Engineer: The target is General stress protein 26: MSDDTLDTFWKLVKDVHTCMMTTRDGNHLRARPMAPLFDETTHEIRFLTQLSSHKTDELASNPDCNLAFANPSKGDYVSVSGQAYLTQDRKLIDLLWKDDFKAWFKNGKDDPDVGVIRVVPAQAEYWDSNGALKQAWEVFKAKHSDTQPDMGENKKLSP

The starting binder is a nanobody, numbered sequentially along its chain: EVQLVESGGGVVQPGGSLRLSCAASGFTLPPLIMYWYRQAAGIERELIARITIGGVTKYVDSVKGRFTISRDNSENTMYLQMNSLRAEDTGLYYCAALAEIPELPGTRFYWGQGTLVTVSS

Predicted starting complex, target first:
């Protein structure tokens, strides 16, 4: 397991305040800007969302998604592929809530339209300062698929 | 065991009305979102309406103004009132739900078996 690539991954994504989330809409892919919230302990990327949004409908029927992080001024680019799960877990909403979200939710954090998208990464890759592709994400496979981590080498994480 | 059971389908004349019901059983919490899909012969299943746990609705253009989705969270039941029915509304109507269950983290998507609506003169 390469902790160096995983540490680099978290550093890169945390420096980018907005990512593009791509979802499947029938036979099409659609993407929109999202404000990620990171949990390095569970290795999840989370988003507050409106349950009534179109992307929620897309994820409900097909949880596959991609998160693209780009910082062109620094040359940092990250791609995360995984599955998205929704929840109204009150503890998680309270933890992630910020007052500026009141603009989107009439009844504040207790609005029944408040939800959380939990993205569980299956594959995470980034391009290093030389443009070489690096695979940061092998650890969750050990808990889900028993995949052997790479020791600092950039390799594919999934089967 | 969780289950979605549709009812209320049948044969109706153009311009007529039907009310579909979807009973959700085995869910300890109301589903976060409930959906109506329809499938006409030879066509992919299409989303036609959905309603969130908070009552926020969305419809495809072809049914807007004619169909009304509603739900009763205390009875775990969703309804589709279908007015001014047309021949192109003929198809198999499916209930679906996005719901959490205590045994699994996060939501899963559940399907009903469908109820047939036929609009013919």
């Amino acid at each position: 397991m390469s902790d160096d690539t995983l540490d680099t991954f978290w550093k890169l994504v945390k420096d980018v305040h907005t990512c593009m989330m791509t979802t499947r809409d029938g036979n099409h892919l659609r993407a929109r800007p999202m404000a990620p919230l990171f949990d390095e302990t569970t290795h999840e990327i989370r988003f507050l969302t409106q349950l009534s949004s179109h992307k929620t409908d897309e994820l409900a029927s097909n949880p596959d998604c991609n998160l693209a992080f780009a910082n062109p001024s620094k040359g940092d680019y990250v791609s995360v592929s995984g599955q998205a799960y929704l929840t109204q877990d009150r503890k998680l909403i309270d933890l992630l809530w910020k007052d500026d979200f009141k603009a989107w939710f009439k009844n504040g954090k207790d609005d029944p339209d408040v939800g959380v998208i939990r993205v569980v990464p299956a594959q995470a890759e980034y391009w290093d300062s030389n443009g070489a592709l690096k695979q940061a994400w092998e650890v969750f496979k050990a808990k889900h698929s028993d995949t052997q981590p790479d020791m600092g080498e950039n390799k594919k994480l999934s089967p | 065991e969780v289950q979605l059971v549709e009812s209320g389908g049948g044969v109706v004349q153009p311009g007529g009305s039907l009310r579909l019901s979807c009973a959700a059983s085995g869910f300890t919490l109301p589903p976060l979102i409930m959906y109506w899909y329809r499938q006409a012969a030879g066509i992919e299943r299409e989303l036609i309406a959905r309603i969130t746990i908070g009552g926020v609705t969305k419809y495809v253009d072809s049914v807007k103004g004619r169909f009304t989705i509603s739900r009763d969270n205390s009875e775990n039941t969703m309804y589709l009132q279908m007015n001014s029915l047309r021949a192109e509304d003929t198809g198999l109507y499916y209930c679906a739900a996005l719901a959490e269950i205590p045994e699994l983290p996060g939501t899963r998507f559940y399907w009903g078996q469908g109820t047939l609506v036929t609009v013919s003169s």

Analyst: All structures and binding effects here are computed estimates, untested by experiment.

Engineer: The first candidate is P105G/T107R, in the binder's CDR3. P105 has no lasting target contact, while T107 rests against target L86 and hydrogen-bonds to its backbone. Could you check whether this gives the target a stronger predicted partner than the starting design?

Analyst: No, a far weaker one, with no reliably modeled binding position. Arginine may not fit where threonine meets the target backbone, though the two changes aren't separated. The start remains the parent sequence.

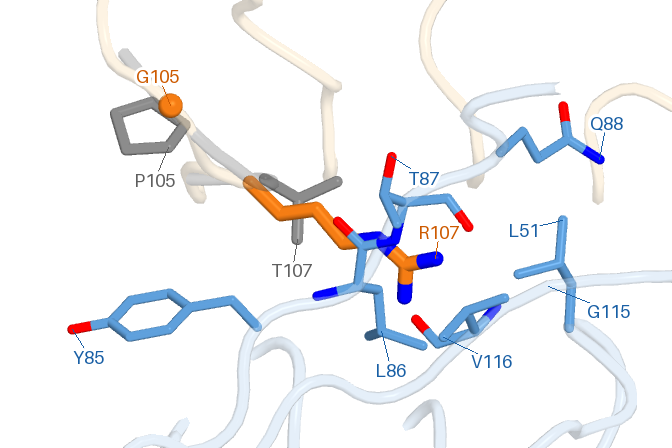
P105G/T107R overlaid on the parent's pose near target Y85, L86 and T87, with old side chains gray, new ones orange and target residues blue. Here and below, any dashes link polar atoms that lie close in one sampled model; the discussion ignores those that don't recur across predictions.

Engineer: Binder Y35, in CDR1, grazes target D57 and A60. True or false: Y35V strengthens predicted binding.

Analyst: False; predicted binding gets much weaker, and no dependable complex emerges. Despite its light contacts, tyrosine may supply reach or support that the short valine cannot. Y35 stays.

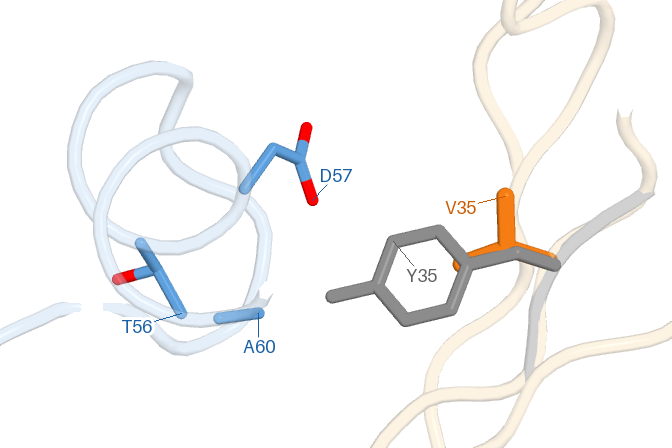
Y35V overlaid on the parent's pose, with target T56, D57 and A60.

Engineer: Binder F109, in CDR3, lies against target A60. Would F109Y hurt the binder's grip?

Analyst: No, binding is expected to hold about steady. The binder shifts, and tyrosine only brushes A60, suggesting that close packing here is dispensable. The parent sequence keeps F109.

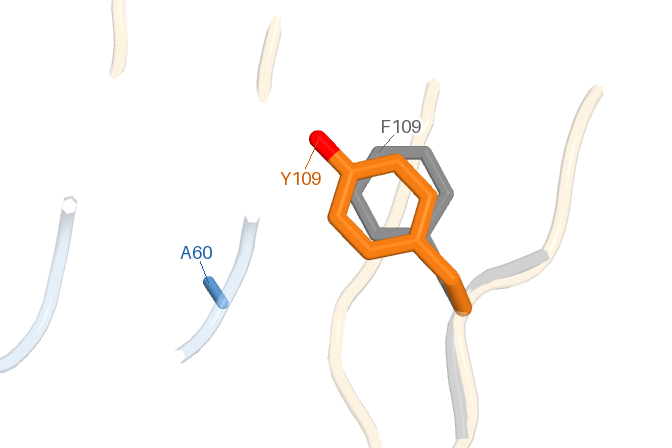
F109Y beside target A60, with the parent overlaid on the new pose.

Engineer: Binder V56, in CDR2, sits against target S52, while binder P105 has no regular partner. True or false: V56S/P105G makes a weaker binder.

Analyst: False, it is predicted to become stronger, and this is the new parent sequence. The binder repositions: S56 only skims target S52, G105 lightly meets target R118, and binder L32 loses its packing on target T87. Replacing rigid proline may let CDR3 settle better, but neither change can be credited alone.

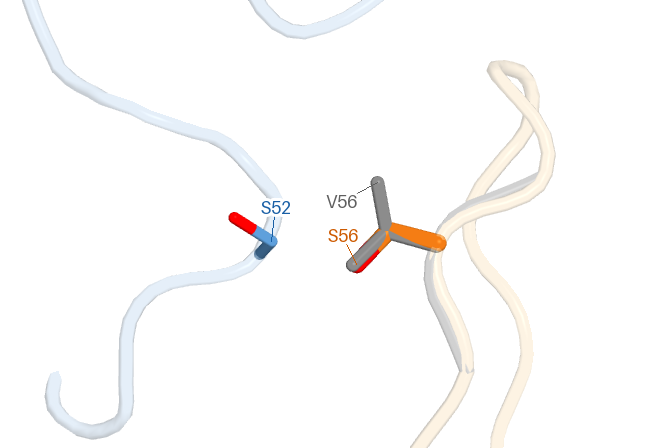
V56S beside target S52, with the previous parent overlaid on the new pose.

Engineer: In this parent, binder Y35 hydrogen-bonds to target D57. What is your best estimate: does Y35V now strengthen, weaken or preserve binding?

Analyst: It weakens it, by this estimate. Valine holds no steady contact, the binder moves, and its F109 stops packing against target A60. Valine has no hydroxyl to offer the aspartate, which probably contributes. Y35 is retained.

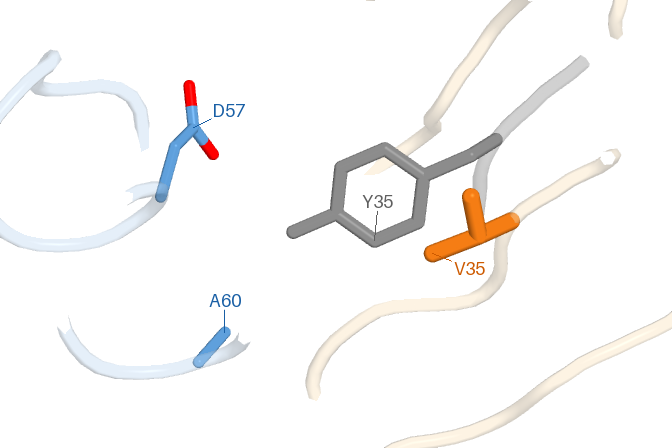
Y35V with target D57 and A60.

Engineer: In CDR2, binder T52 nestles against target L51 and S52, and binder K58 grazes target S52, S53 and H54. Could you check whether T52H/K58H makes a stronger partner than the parent sequence?

Analyst: No, a far weaker one in the prediction, with no trustworthy placement. A ring may crowd threonine's small space, and histidine lacks lysine's reach and dependable charge. Either could matter, and neither is kept.

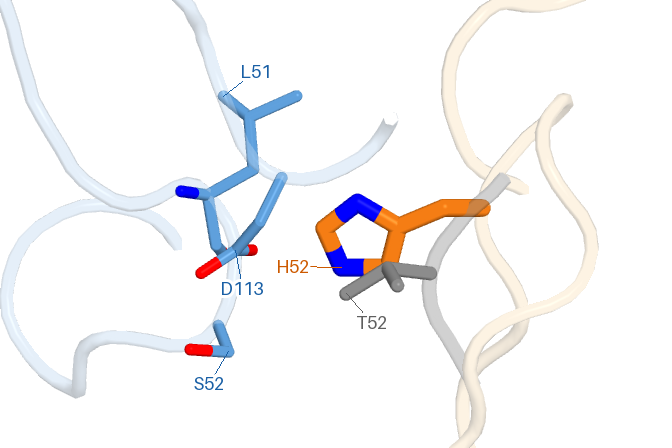
T52H with target L51, S52 and D113.

Engineer: Binder G105 lightly touches target R118. True or false: G105V strengthens binding.

Analyst: False; modeled binding gets weaker. The pose changes, and valine makes only glancing contact with target Y85 and R118. Its branching next to the backbone may restrict the loop for little return. G105 stays.

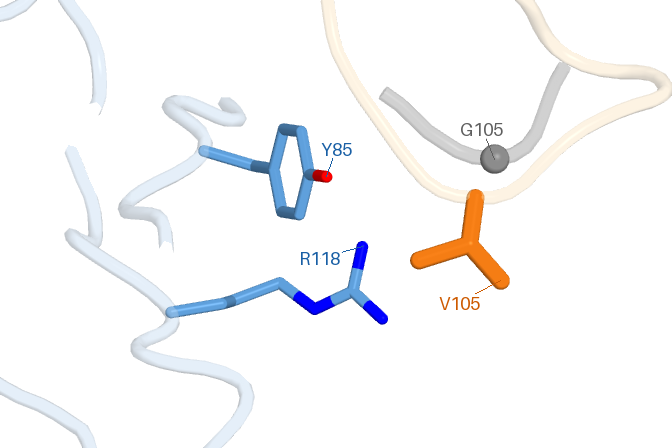
G105V with target Y85 and R118.

Engineer: Binder G54, in CDR2, just reaches target P112, and binder A99, in CDR3, has no consistent contact. Would G54S/A99S hurt the grip?

Analyst: Yes, it is predicted to weaken binding. S54 fits against target P112 and D113 and hydrogen-bonds to D113, while S99 remains unengaged. As the binder shifts, its S56 closes on target S52, but packing is lost between binder R50 and target S52, binder T52 and target L51, and binder F109 and target A60. Those losses seem to outweigh the gains, and the pair is dropped.

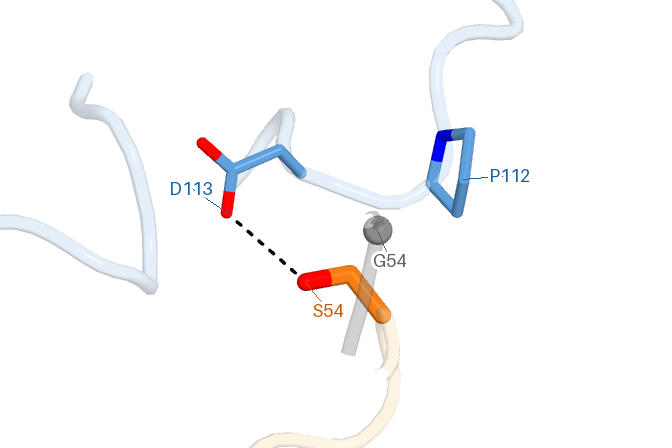
G54S with target P112 and D113.

Engineer: Binder L98, in CDR3, leans on target A60. True or false: L98F makes a weaker binder.

Analyst: False, it becomes a far stronger one in the prediction. Phenylalanine spans target A60 and L86. In the adjusted pose, binder I33 gains packing against target T56, while binder R50 loses its packing against target S52. The larger ring probably fills a nonpolar patch that leucine only partly covers. This becomes the parent sequence.

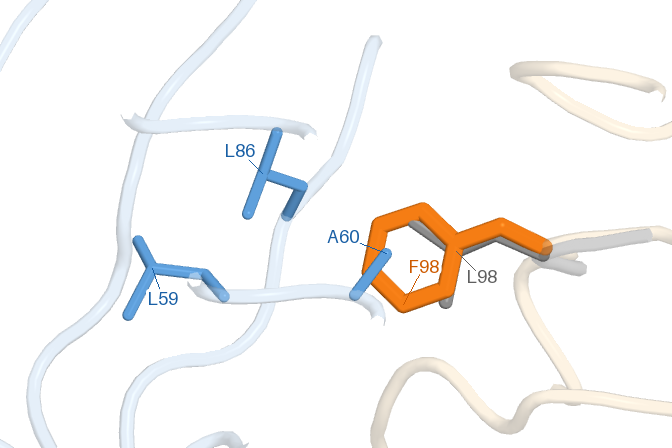
L98F with target L59, A60 and L86.

Engineer: Binder L32, in CDR1, now rests against target L86 and Q88. Would you estimate that L32V strengthens, weakens or preserves binding?

Analyst: It weakens it greatly, by this estimate, leaving the binder's placement uncertain. Valine is also hydrophobic but shorter, so leucine's length and shape probably matter here. L32 stays.

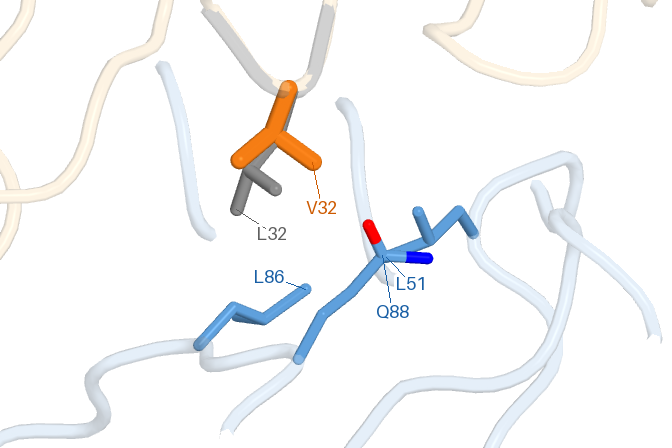
L32V overlaid on the parent's pose, with target L51, L86 and Q88.

Engineer: Binder F98 covers target A60 and L86, and binder R108, also in CDR3, brushes target Y85. Could you check whether F98W/R108M gives the target a stronger partner?

Analyst: No, a much weaker one is predicted, without a convincing bound arrangement. Tryptophan may overfill the space that suits phenylalanine, although losing the arginine could also contribute. The parent sequence stands.

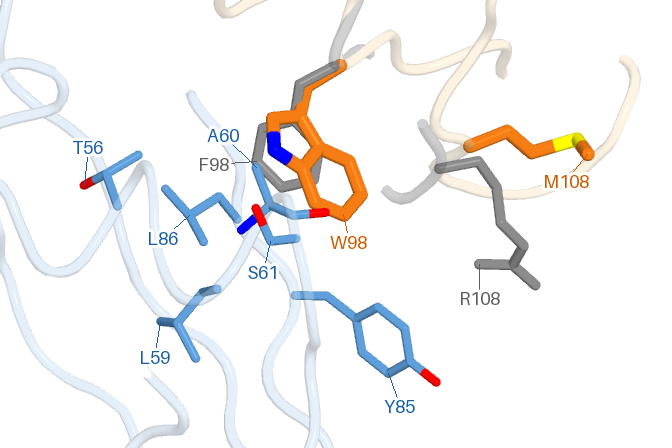
F98W/R108M overlaid on the parent's pose, near target A60, Y85 and L86.

Engineer: Binder T52 still sits against target L51 and S52, with binder R108 skimming target Y85. True or false: T52I/R108G strengthens binding.

Analyst: False; computed binding gets weaker. I52 keeps both contacts and adds target D113, G108 grazes target T147, and binder Y37 settles on target M151. But the shifted binder loses I33's packing on target T56, Y35's hydrogen bond to target D57, and T107's bond to the target L86 backbone. The added packing apparently cannot replace these, and neither change is kept.

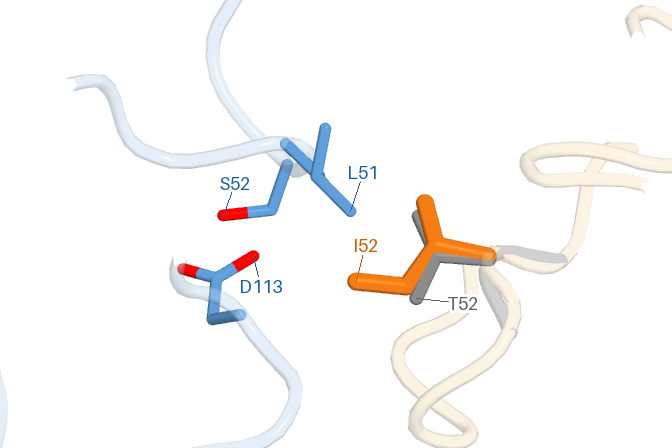
T52I near target L51, S52 and D113, with the parent overlaid on the new pose.

Engineer: In CDR3, binder L104 has no persistent contact, while G105 makes a backbone hydrogen bond to target R118. Would L104I/G105R hurt the grip?

Analyst: No, predicted binding holds about steady. I104 stays unengaged. R105 keeps the backbone bond, lies against R118 and forms a salt bridge with target E44, but brings its positive charge near target R46 and R118. Attraction and repulsion may roughly cancel. The parent sequence is unchanged.

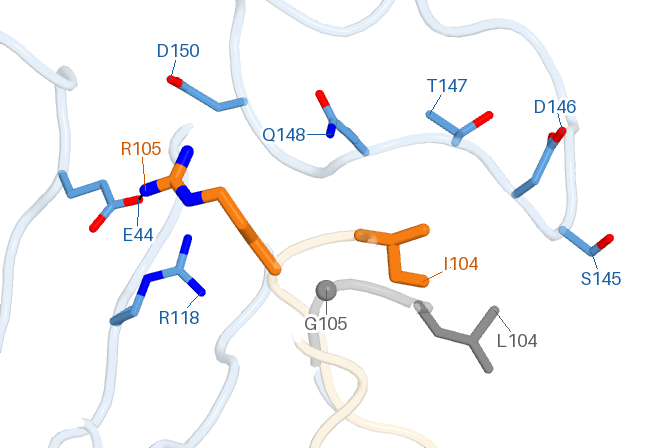
L104I/G105R with target residues including E44, R118 and D146.

Engineer: Binder S56 only skims target S52, and binder F109 rests on target A60. True or false: S56V/F109L makes a weaker binder.

Analyst: False, it is modeled as stronger and becomes the parent sequence. The restored valine sits snugly against S52, while L109 lightly meets target A60 and S61. Binder Y35 gains packing against target D57 and A60, and binder R50 regains it against S52. This closer fit may explain the gain, though each change's share is unknown.

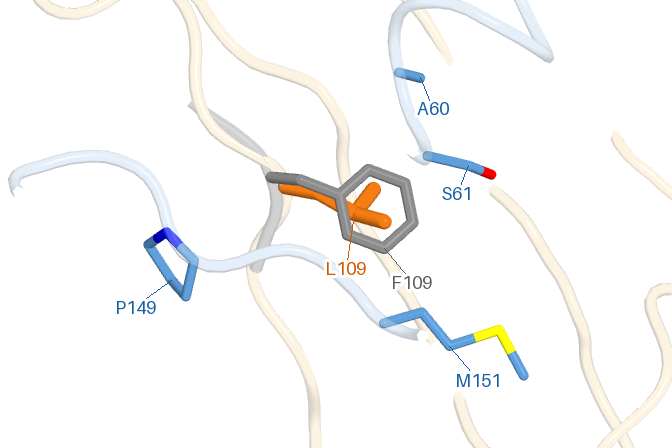
F109L near target A60, S61, P149 and M151, with the previous parent overlaid on the new pose.

Engineer: Binder L32 lies against target L86 and Q88, and binder I53, in CDR2, grazes target L51, Q88 and P112. What is your estimate for L32H/I53L: does it strengthen, weaken or preserve binding?

Analyst: It weakens it sharply, by this estimate, and no bound position is credible. Polar histidine may suit the L86 surface poorly. That would fit the sensitivity seen with L32V, but I53L could contribute too. Both are dropped.

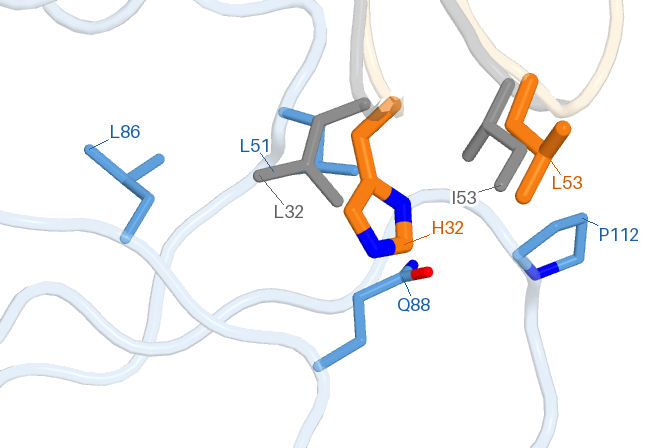
L32H/I53L overlaid on the parent's pose, with target L51, L86, Q88 and P112.

Engineer: Binder F98 contacts target A60 and L86, while binder R108 now has no stable partner. Could you check whether F98L/R108K binds more strongly than the parent sequence?

Analyst: No, it is predicted to bind more weakly. Leucine keeps A60 but loses L86, and K108 finds no steady contact. Since this reverses L98F, losing the ring is the likely cause. The parent sequence stays.

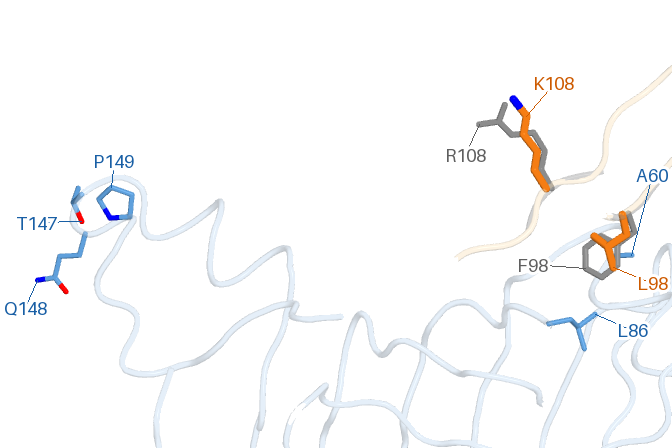
F98L/R108K with target A60, L86, T147, Q148 and P149.

Engineer: Binder I33, in CDR1, presses against target T56, and binder G54 brushes target P112. True or false: I33Y/G54W strengthens binding.

Analyst: False; predicted binding gets far weaker, with no reliable complex to inspect. Both changes add large rings where room may be limited, and either could displace the binder. Neither is carried forward.

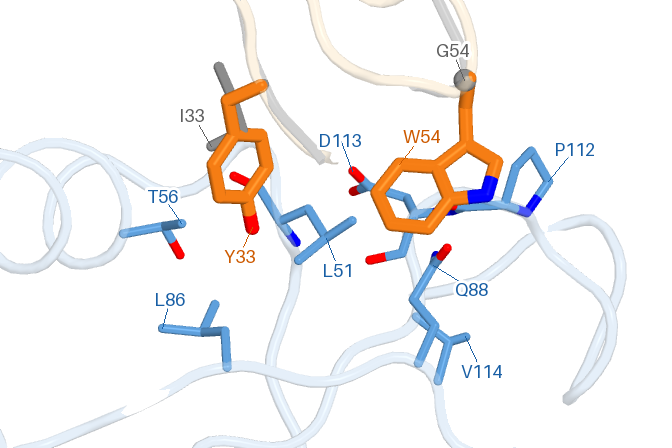
I33Y/G54W overlaid on the parent's pose, near target T56, P112 and D113.

Engineer: Which design comes out best overall?

Analyst: The one carrying L98F/P105G/F109L, with position 56 back at valine. Its interface is confidently modeled, and its predicted binding is far better than the start's.

Its sequence is: EVQLVESGGGVVQPGGSLRLSCAASGFTLPPLIMYWYRQAAGIERELIARITIGGVTKYVDSVKGRFTISRDNSENTMYLQMNSLRAEDTGLYYCAAFAEIPELGGTRLYWGQGTLVTVSS

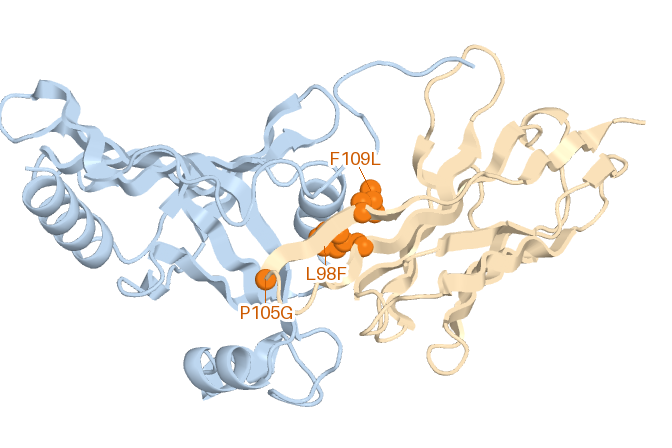
The whole final complex, with the target pale blue, the binder pale orange and the positions of L98F/P105G/F109L as orange spheres.

Engineer: What does this target want from a binder?

Analyst: The predictions favor well-sized nonpolar side chains around target A60 and L86. The clearest cases are binder F98, which bridges both, and binder L32, against target L86 and Q88. Binder I33 covers target T56, and binder T52 and V56 meet target S52.

They also favor polar partners for target D57: a hydrogen bond from the tyrosine at binder 35, and salt bridges from binder R50 and K58. Binder E100 and T107 hydrogen-bond along target L86 to Q88, though the case for R50 and E100 rests on modeled contacts alone.

There is more freedom at binder 109, where phenylalanine, tyrosine and leucine all appear workable, and at binder 105, where glycine beats valine but arginine is tolerated alongside L104I.

The predictions argue against shortening binder 32 or 35 to valine. Less certainly, because the changes come in pairs, they disfavor extra bulk at binder 33, 52, 54 and 107, and tryptophan at 98. They also caution against adding a local contact at the cost of established packing and hydrogen bonds across the interface.